# Remodelling a nanobody interface with a DUF4376 protein

The starting design was a 115-residue nanobody (VHH) set against a DUF4376 domain-containing protein from Rhodobacterales. Every structure and binding outcome described here was predicted by computation, not measured.

Target sequence: MTFTLNITTAEQRTAATREALLADVAGIRWQRETGGITLQDGSVVATDERSTAKLTATVTSLQNGMVTAPINFKFPQGWQPVSQAEIEAVAAAVAQHVQSCFDAELTVSGQIDALTDAEVLTFDVAAAFAAAMEMALETGT

Starting nanobody: QLQLVESGGGLVQAGGSMRLSCAASRNIIAYLVGWHRQAPGKQRELVAKIGLFGTNYADSVKGRFTISRDNTKNTVYLQMNSLKVEDTAVYYCAASYLDYGPDYWGQGTQVTVSS

A model of the two together, with the target as the first chain:
């Protein structure tokens, strides 16, 4: 009887680990992207795909004269009448947040690609993503 | 980066009025913008702040100071009325955007209230 072990090479294990780290970055990015934002004054804005689409549609409607400000907008913390300038500023904050999330993913993905085989085994994706988010917002605004 | 430049400080007699300006290099509507002050030998303290949907004041200035914003000029103002000698300080403009990322500070403007 011949017994053959399927032994994954060190290179194959390291490549699978890099792929897993990249998938983790994309997952963390999605969660942070859609998890809402809080402005420094405490205002909360939902950033899930549906909420972002409604916000964009509201801005477009105001900019094109389809509706006239002030309008009542539903935030997670409740209803708020908003001017056109106010809701445009909210949409800009959401857009900058989304862009920061993708820029952070790109940055961390580059870090993962540059890791040595030994470093791949201990890389902390969540910490790297959080640090990249701080930097991405600074450069984008 | 966001840049903040304060102006409008100077010498004023007690009981007088003065208006400070904080000019921003870009739109600051969604920012929390605040005026802080630091008197000689004292810690810097918040005086007033304006966010997207509201304002807040230190108890020592309520009723005398008003913070406001002109979004077409990217400028936040501090109207200071009924000034007292203890209002003498360097006044700083500060801005914060989201609950993450950096805070931004101006260089300060001196306000001196003489008796």
């Amino acid at each position: 009887m011949t017994f053959t072990l399927n032994i994954t090479t060190a290179e194959q294990r390291t490549a699978a680990t890099r792929e897993a780290l990249l998938a983790d970055v994309a997952g963390i990015r999605w969660q942070r992207e859609t998890g809402g934002i809080t402005l420094q004054d405490g205002s909360v804005v939902a950033t899930d795909e549906r909420s972002t689409a409604k916000l964009t549609a509201t801005v477009t409607s105001l900019q094109n004269g389809m509706v006239t400000a002030p309008i009542n907008f539903k935030f997670p913390q409740g209803w708020q009448p908003v001017s056109q300038a106010e809701i445009e500023a909210v949409a800009a904050a959401v857009a900058q947040h989304v862009q920061s999330c993708f820029d952070a993913e790109l940055t961390v993905s580059g870090q993962i690609d540059a890791l040595t085989d030994a470093e791949v085994l201990t890389f902390d994706v969540a910490a790297a993503f959080a640090a990249a988010m701080e930097m991405a917002l600074e450069t984008g605004t | 980066q966001l840049q903040l430049v304060e102006s409008g400080g100077g010498l004023v007699q007690a009981g007088g009025s003065m208006r400070l300006s904080c000019a921003a290099s870009r739109n600051i509507i969604a920012y929390l913008v605040g005026w802080h002050r630091q008197a000689p030998g004292k810690q810097r303290e918040l005086v007033a702040k304006i966010g997207l949907f509201g304002t807040n004041y230190a108890d020592s200035v309520k009723g005398r100071f008003t913070i406001s914003r002109d979004n077409t000029k990217n400028t936040v103002y501090l109207q200071m009325n009924s000034l007292k000698v203890e209002d003498t300080a360097v006044y700083y403009c500060a801005a914060s955007y989201l609950d993450y990322g950096p805070d931004y500070w101006g260089q300060g403007t001196q306000v001196t209230v003489s008796s």

Residues are numbered sequentially along each chain, without an antibody numbering scheme.

The nanobody's CDR3 lay along target residues Ile37 to Gln40, making backbone hydrogen bonds, while its Tyr97, Leu98 and Tyr100 reached the adjacent helices. In CDR2, Phe53 rested on target strand residues Phe75, Gln80 and Val82. CDR1 touched target Gln40, Asp41, Ala85, Ala89 and Thr141.

Each candidate was compared with its parent sequence, the best design up to that point. All changes were in the nanobody.

## 1. S96P, L98F, Y100D

With S96P, L98F and Y100D in CDR3, the modelled interface deteriorated sharply. No reliable pose emerged. Binder Tyr100 had lain against target Arg32, His97, Met133 and Leu137, a surface that a short aspartate would probably cover poorly, although the other changes may also have mattered.

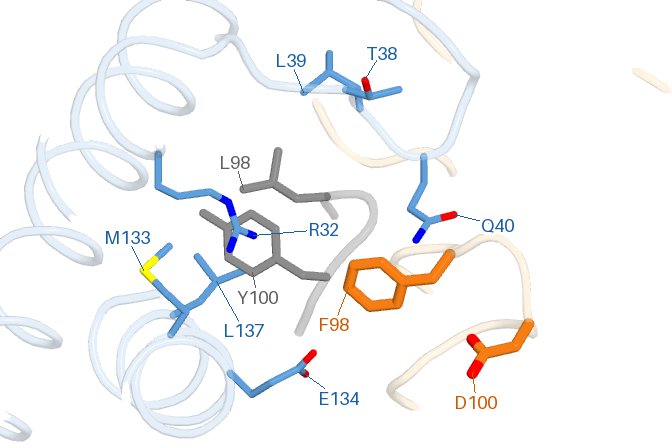
Y100D and L98F laid onto the parent pose, with old side chains gray, new ones orange and target residues, including Leu39, Met133 and Leu137, blue. Throughout, dashed lines are the polar contacts of just the one model drawn; the text follows the consensus of the predictions, so the two can differ.

## 2. I29L, Y100R, G101P

Combining I29L, Y100R and G101P made the modelled interface much worse. The nanobody could not be placed with confidence. The ring of binder Tyr100, with its hydrogen bond to target His97, was again removed, and proline may have restricted CDR3. The effect of the conservative CDR1 change could not be separated.

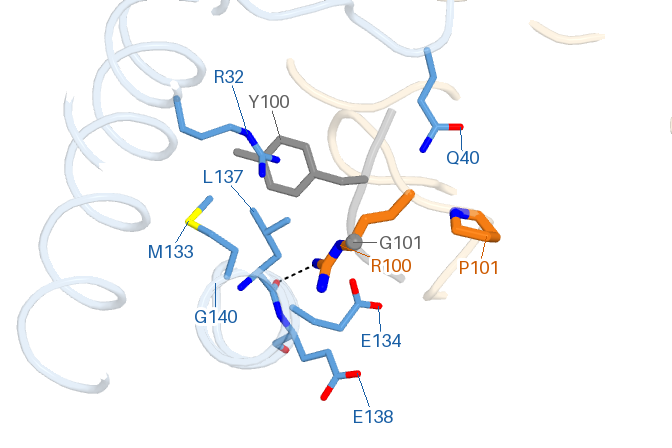
Y100R and G101P beside target Arg32, Met133 and Leu137.

## 3. F53W, D99G, G101I

This candidate carried F53W, D99G and G101I, and its modelled interface deteriorated severely. Its placement was uncertain. Tryptophan may have been too bulky for the patch around target Phe75, while glycine may have loosened the CDR3 backbone that had paired with target Thr38.

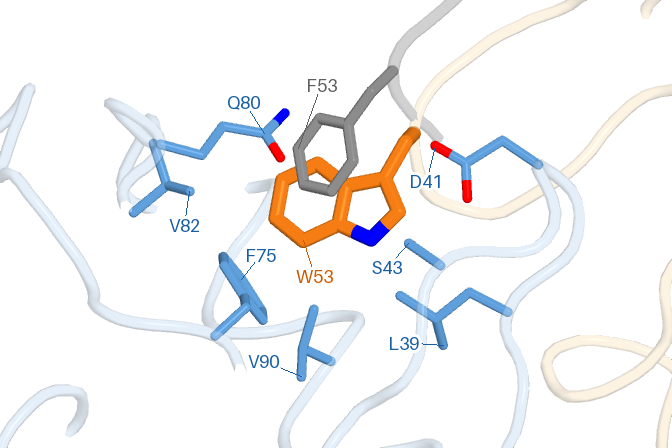
F53W near target Phe75, Gln80 and Val82.

## 4. A30Y, L32H, F53N, Y104K

The changes A30Y, L32H, F53N and Y104K brought a large deterioration in the modelled interface, leaving no dependable pose. Asparagine replaced the ring that had covered target Phe75 and Val82, and tyrosine added bulk where binder Ala30 had met target Ala89. Both lost hydrophobic contact and crowding were plausible causes.

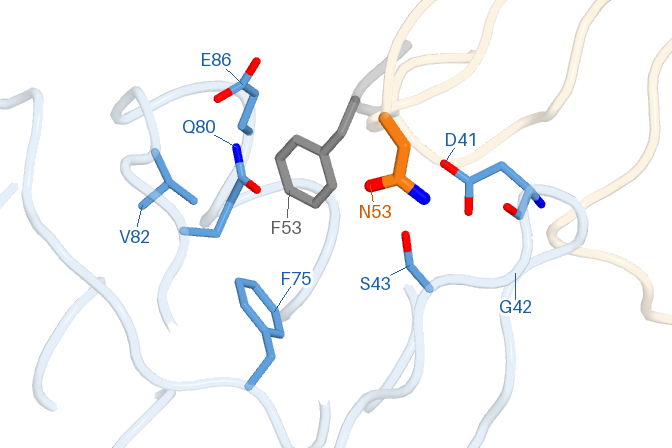
F53N laid onto the parent pose, near target Phe75, Gln80 and Val82.

## 5. L32V, Y97R

After L32V and Y97R, the modelled interface was far poorer. Binder Leu32 had touched target Gln40 and Asp41, while binder Tyr97 had rested against target Ala93, Gln96 and Leu137. A flexible, charged arginine may have substituted badly for that ring, but the new pose was too uncertain to tell.

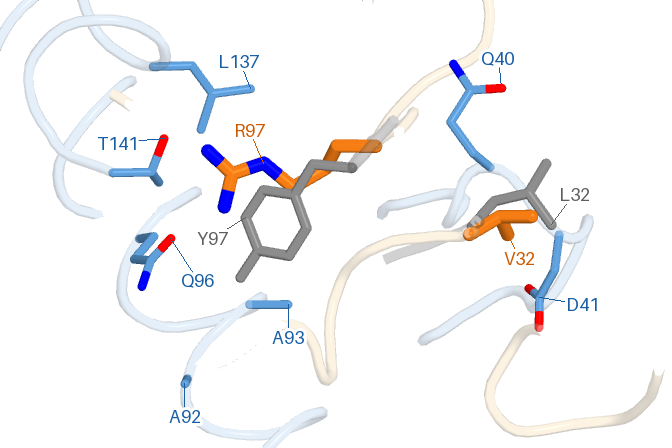
Y97R and L32V laid onto the parent pose, with target Gln40, Asp41, Ala93 and Gln96.

## 6. L32T, S96L, Y97I

Together, L32T, S96L and Y97I caused the modelled interface to deteriorate steeply. No trustworthy arrangement was found. Isoleucine lacked the hydroxyl through which binder Tyr97 had bonded to the backbone of target Ala93, and the other changes may have disturbed the fit around target Gln40.

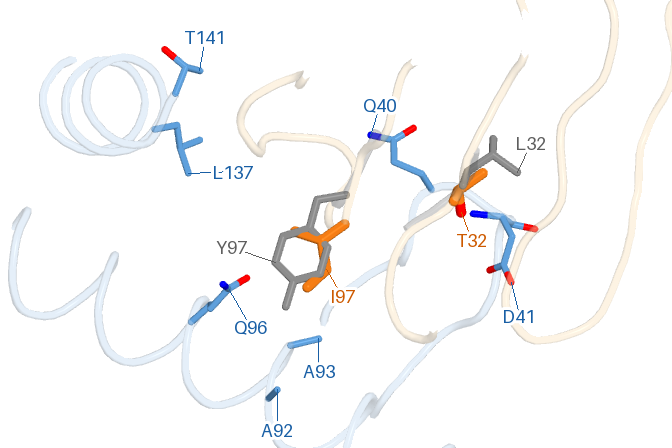
Y97I and L32T near target Gln40, Asp41 and Ala93.

## 7. S96D, Y104L

With S96D and Y104L, the modelled interface deteriorated greatly, and the starting design remained the parent sequence. Binder Ser96 had contacted target Gln40, and binder Tyr104 had only grazed target Glu138 and Thr141. These modest contacts did not explain why the pose became unreliable.

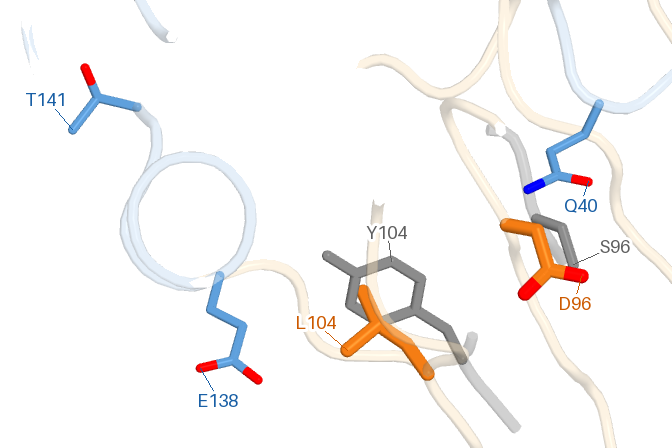
S96D and Y104L with target Gln40, Glu138 and Thr141.

## 8. L32V, D99Y

Pairing L32V with D99Y improved the modelled interface, and this candidate became the parent sequence. Binder Val32 kept the contacts with target Gln40 and Asp41. Whereas binder Asp99 had paired with target Thr38, the new tyrosine lay among target Ile37, Leu39, Ala93, Gln96, His97 and Leu137, hydrogen-bonding to the histidine. This partly hydrophobic groove between strand and helices probably suited a large uncharged side chain.

The whole pose shifted as well. Binder Lys49 bonded to the backbone of target Gln40, and the backbones of binder Phe53 and Gly54 bonded to target Asp41. CDR1 lost contact with target Ala89, and binder Ser96 with target Gln40. Neither change could be credited alone.

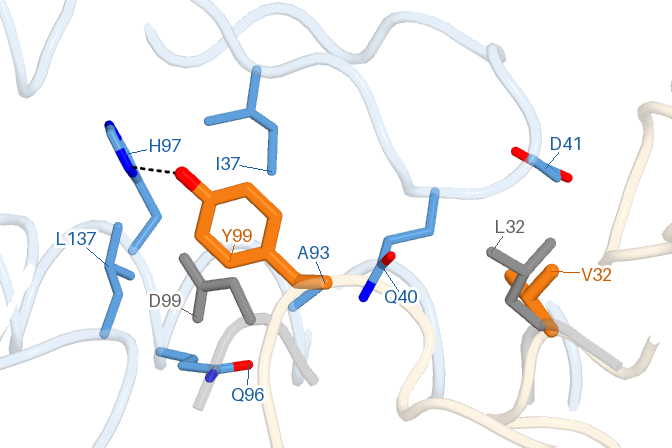
D99Y and L32V, with the old binder laid onto the new pose, near target Ile37, Gln40, His97 and Leu137.

## 9. G54F, Y99L, G101R

The modelled interface, after G54F, Y99L and G101R, improved, so all three were carried forward. In CDR2, Phe54 covered target Asp41, Gly42 and Ser43, where glycine had offered only a backbone hydrogen bond. Binder Leu99 retained part of the groove, at target Gln96, His97 and Leu137.

Binder Gly101 had scarcely reached the target, but arginine formed salt bridges with target Glu134 and Glu138 and a backbone bond with target Leu137. The added coverage at both sites may have outweighed the smaller side chain in the groove.

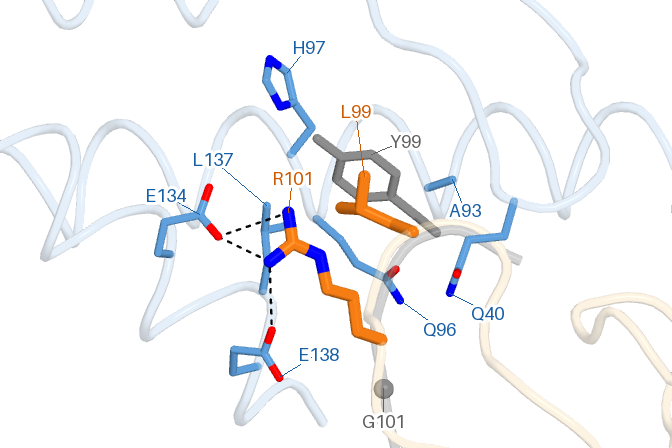
Y99L and G101R near target His97, Glu134, Leu137 and Glu138.

## 10. Y97R, Y100G

Y97R and Y100G left the modelled interface essentially unchanged and were not adopted. Glycine gave up the tyrosine's packing around target Gln96 and Ala136 and its hydrogen bond to target Ser100. Binder residue 97 exchanged a backbone bond to target Gln40 for a side-chain bond to the backbone of target Gly140, which may have compensated. Unlike in candidate 5, arginine was tolerated, perhaps because the pose had shifted.

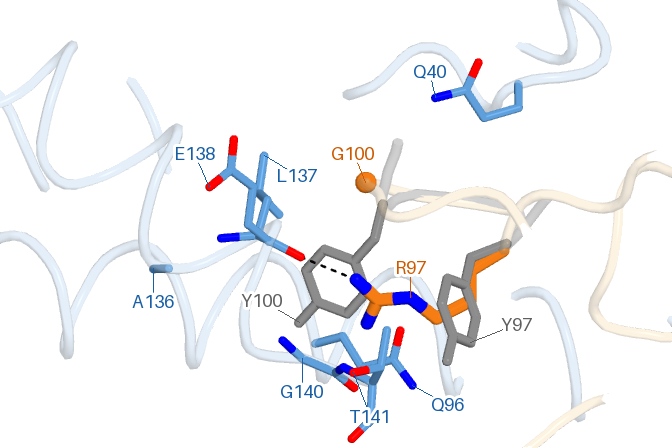
Y100G and Y97R beside target Gln96, Leu137 and Gly140.

## 11. F54L, Y97R, R101Y, P102M

With F54L, Y97R, R101Y and P102M, the modelled interface improved, giving a new parent sequence. Binder Leu54 covered the same surface as phenylalanine and added a backbone bond to target Asp41. Binder Arg97 again reached target Gly140, while the backbone of binder Leu99 gained a bond to target Gln40.

Binder Tyr101 traded the salt bridges for a hydrogen bond to target Glu134 and lay along that helix. Binder Met102 lost proline's contacts with target Glu138 and Thr139. The new hydrogen bonds may have helped, but no change was tested alone.

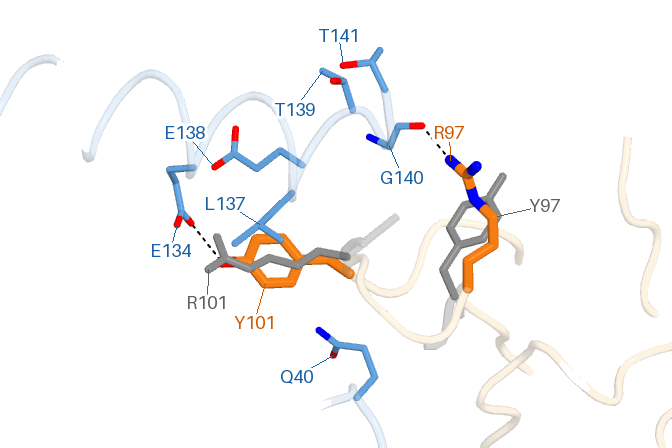
R101Y and Y97R near target Glu134, Glu138 and Gly140.

## 12. G51H, F53Q

Introducing G51H and F53Q into CDR2 made the modelled interface deteriorate drastically. The pose was no longer well defined. Binder Phe53 had sat against target Phe75, Val82 and Val90, a hydrophobic patch probably ill suited to glutamine. Histidine may also have crowded the loop where glycine had just brushed target Asp41.

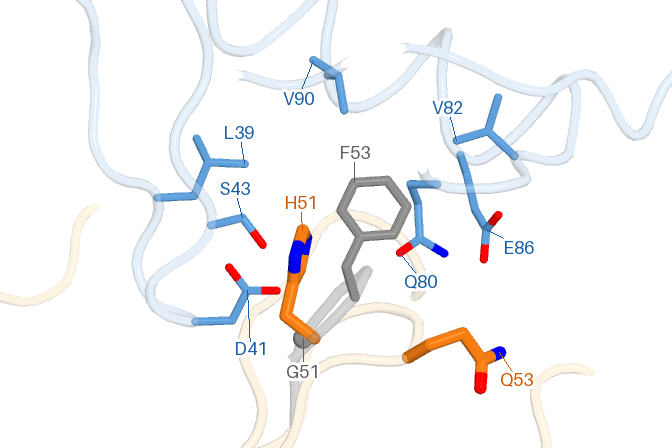
F53Q and G51H laid onto the parent pose, near target Asp41, Val82 and Val90.

## 13. I29L, L54G, Y100R, Y101G

The candidate bearing I29L, L54G, Y100R and Y101G showed a large deterioration in the modelled interface. Binder Leu29 preserved its predecessor's contacts, but the glycines gave up packing around target Gly42 and Glu134, and binder Arg100 retained only target Leu137. Binder Lys49 and Leu98 also lost contacts, suggesting that trimming both loops loosened the wider fit.

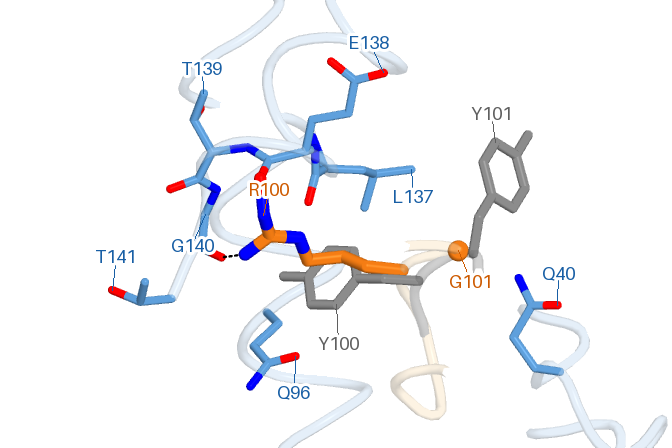
Y100R and Y101G with target Gln40, Gln96, Leu137 and Glu138.

## 14. L99Y, Y100R, Y101G

Under L99Y, Y100R and Y101G, the modelled interface deteriorated. Binder Tyr99 filled the groove and bonded to target His97, but binder Arg100 touched only target Leu137, the glycine made no lasting contact, and binder Arg97 left target Gly140. The decline was smaller than in candidate 13, possibly in part because binder Leu54 remained.

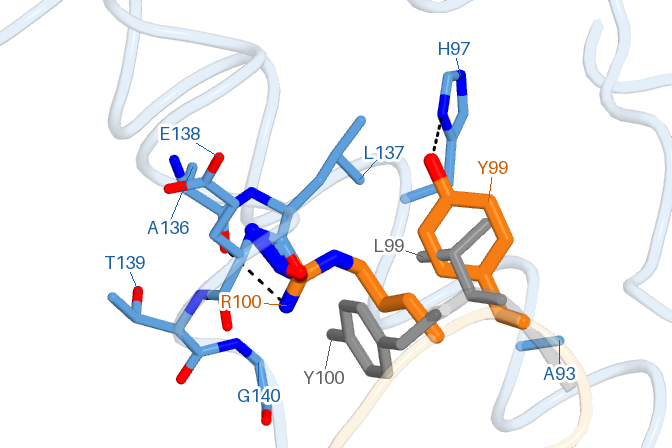
L99Y and Y100R near target Ala93, His97 and Leu137.

## 15. I29E, L54N, L99Y, Y100G

I29E, L54N, L99Y and Y100G produced a far worse modelled interface. Binder Glu29 lost contact with target Glu86, perhaps through charge repulsion. Binder Gly100 shed the ring's packing, and binder Arg97 released target Gly140. New hydrogen bonds, including binder Asn54 to target Ser43 and binder Tyr99 to target His97, apparently could not compensate.

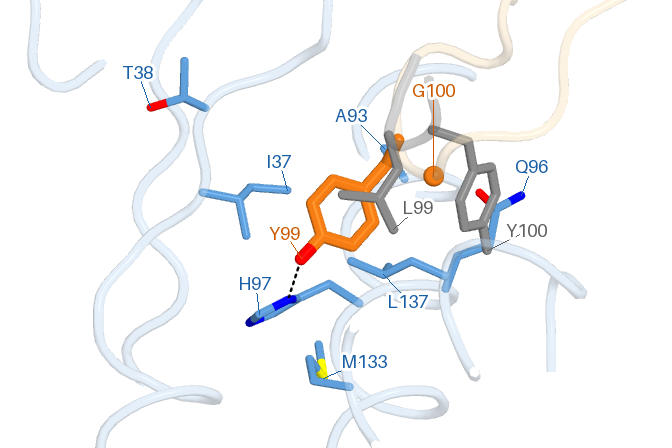
L99Y and Y100G beside target Ile37, Gln96, His97 and Leu137.

## 16. I29H, L52Y, L99Y, Y101H

When I29H, L52Y, L99Y and Y101H were combined, the modelled interface deteriorated sharply. Binder His29 merely skimmed target Ala85, and binder Arg97 again lost target Gly140. Yet binder Tyr52 kept leucine's contacts, Tyr99 stayed in the groove, and His101 bonded to target Glu138 in place of Glu134. The contacts only partly explained so large a decline.

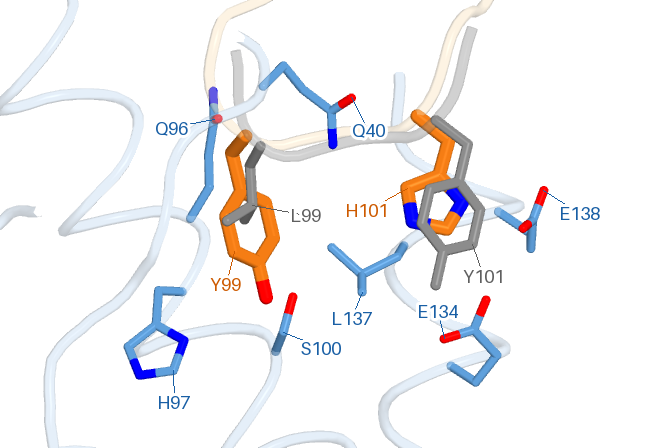
L99Y and Y101H near target His97, Ser100, Glu134 and Glu138.

## 17. N56H, Y101R

With N56H and Y101R, the modelled interface held about level, and the parent sequence was kept. Binder position 56 made little contact before or after. Binder Arg101 restored the salt bridges to target Glu134 and Glu138, while binder Leu99 lost its bond to target Gln40. Arginine and tyrosine thus seemed comparable partners for this acidic patch.

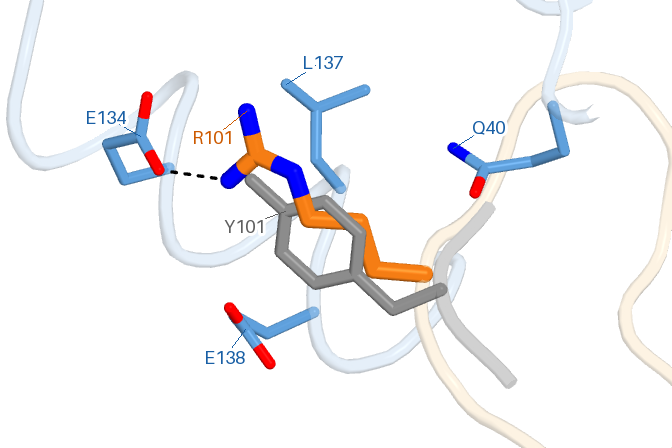
Y101R beside target Glu134, Leu137 and Glu138.

## 18. I29L, L99V

The changes I29L and L99V made no appreciable difference to the modelled interface and were not retained. Binder Leu29 still met target Ala85 and Glu86. Binder Val99 gave up leucine's contacts and touched only target Ala93. Neighbouring residues may have absorbed the loss: binder Leu98 also reached that alanine, and binder Arg97 moved its bond from target Gly140 to Thr139.

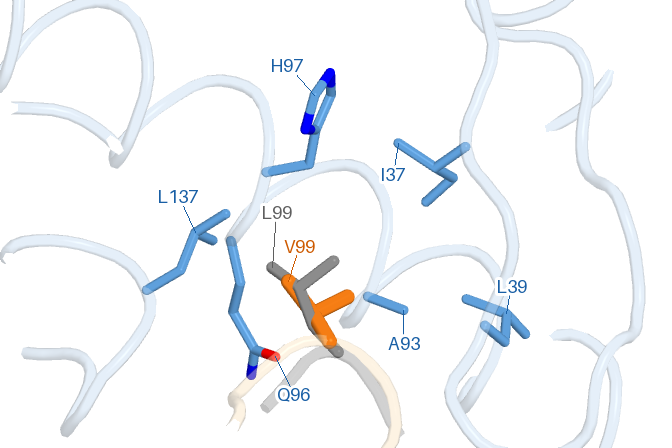
L99V with target Ile37, Ala93, His97 and Leu137.

## The resulting design

Candidate 11 was the best overall, with a confidently predicted interface far better than the starting one. It differed from the start by L32V, G54L, Y97R, D99L, G101Y and P102M.

Final sequence: QLQLVESGGGLVQAGGSMRLSCAASRNIIAYVVGWHRQAPGKQRELVAKIGLFLTNYADSVKGRFTISRDNTKNTVYLQMNSLKVEDTAVYYCAASRLLYYMDYWGQGTQVTVSS

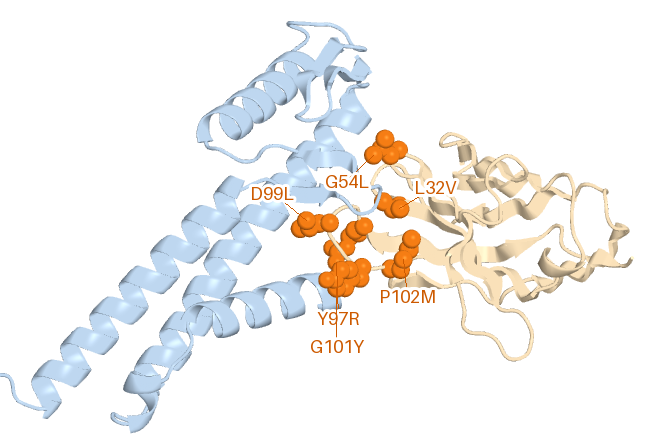
The final complex, with the target pale blue, the binder pale orange and side chains that differ from the start as orange spheres.

## What this target wants from a binder

The predictions favored hydrophobic side chains arranged around a core of hydrogen bonds, from the CDR2 backbone to target Asp41 and from the CDR3 backbone and binder Lys49 to target Gln40. In CDR2, they favored Phe53 on the patch formed by target Phe75, Val82 and Val90, flanked by binder Leu52 and Leu54. In CDR1, Val32 and an isoleucine or leucine at position 29 fitted.

In CDR3, the preferred design placed Leu98 and Leu99 in the groove, with valine tolerated at 99. Tyrosine there accompanied an improvement over aspartate, but every later candidate that restored it fared worse. Binder position 101 suited tyrosine or arginine facing target Glu134 and Glu138. Binder Arg97 and Tyr100 covered the target's C-terminal end, although that tyrosine was dispensable in one combination.

The predictions disfavored candidates that replaced binder Phe53, made position 29 polar, put a charge at 100, or returned 54 or 101 to glycine. Because these changes always came with others, each is an inferred risk whose effect may depend on the pose and the surrounding sequence.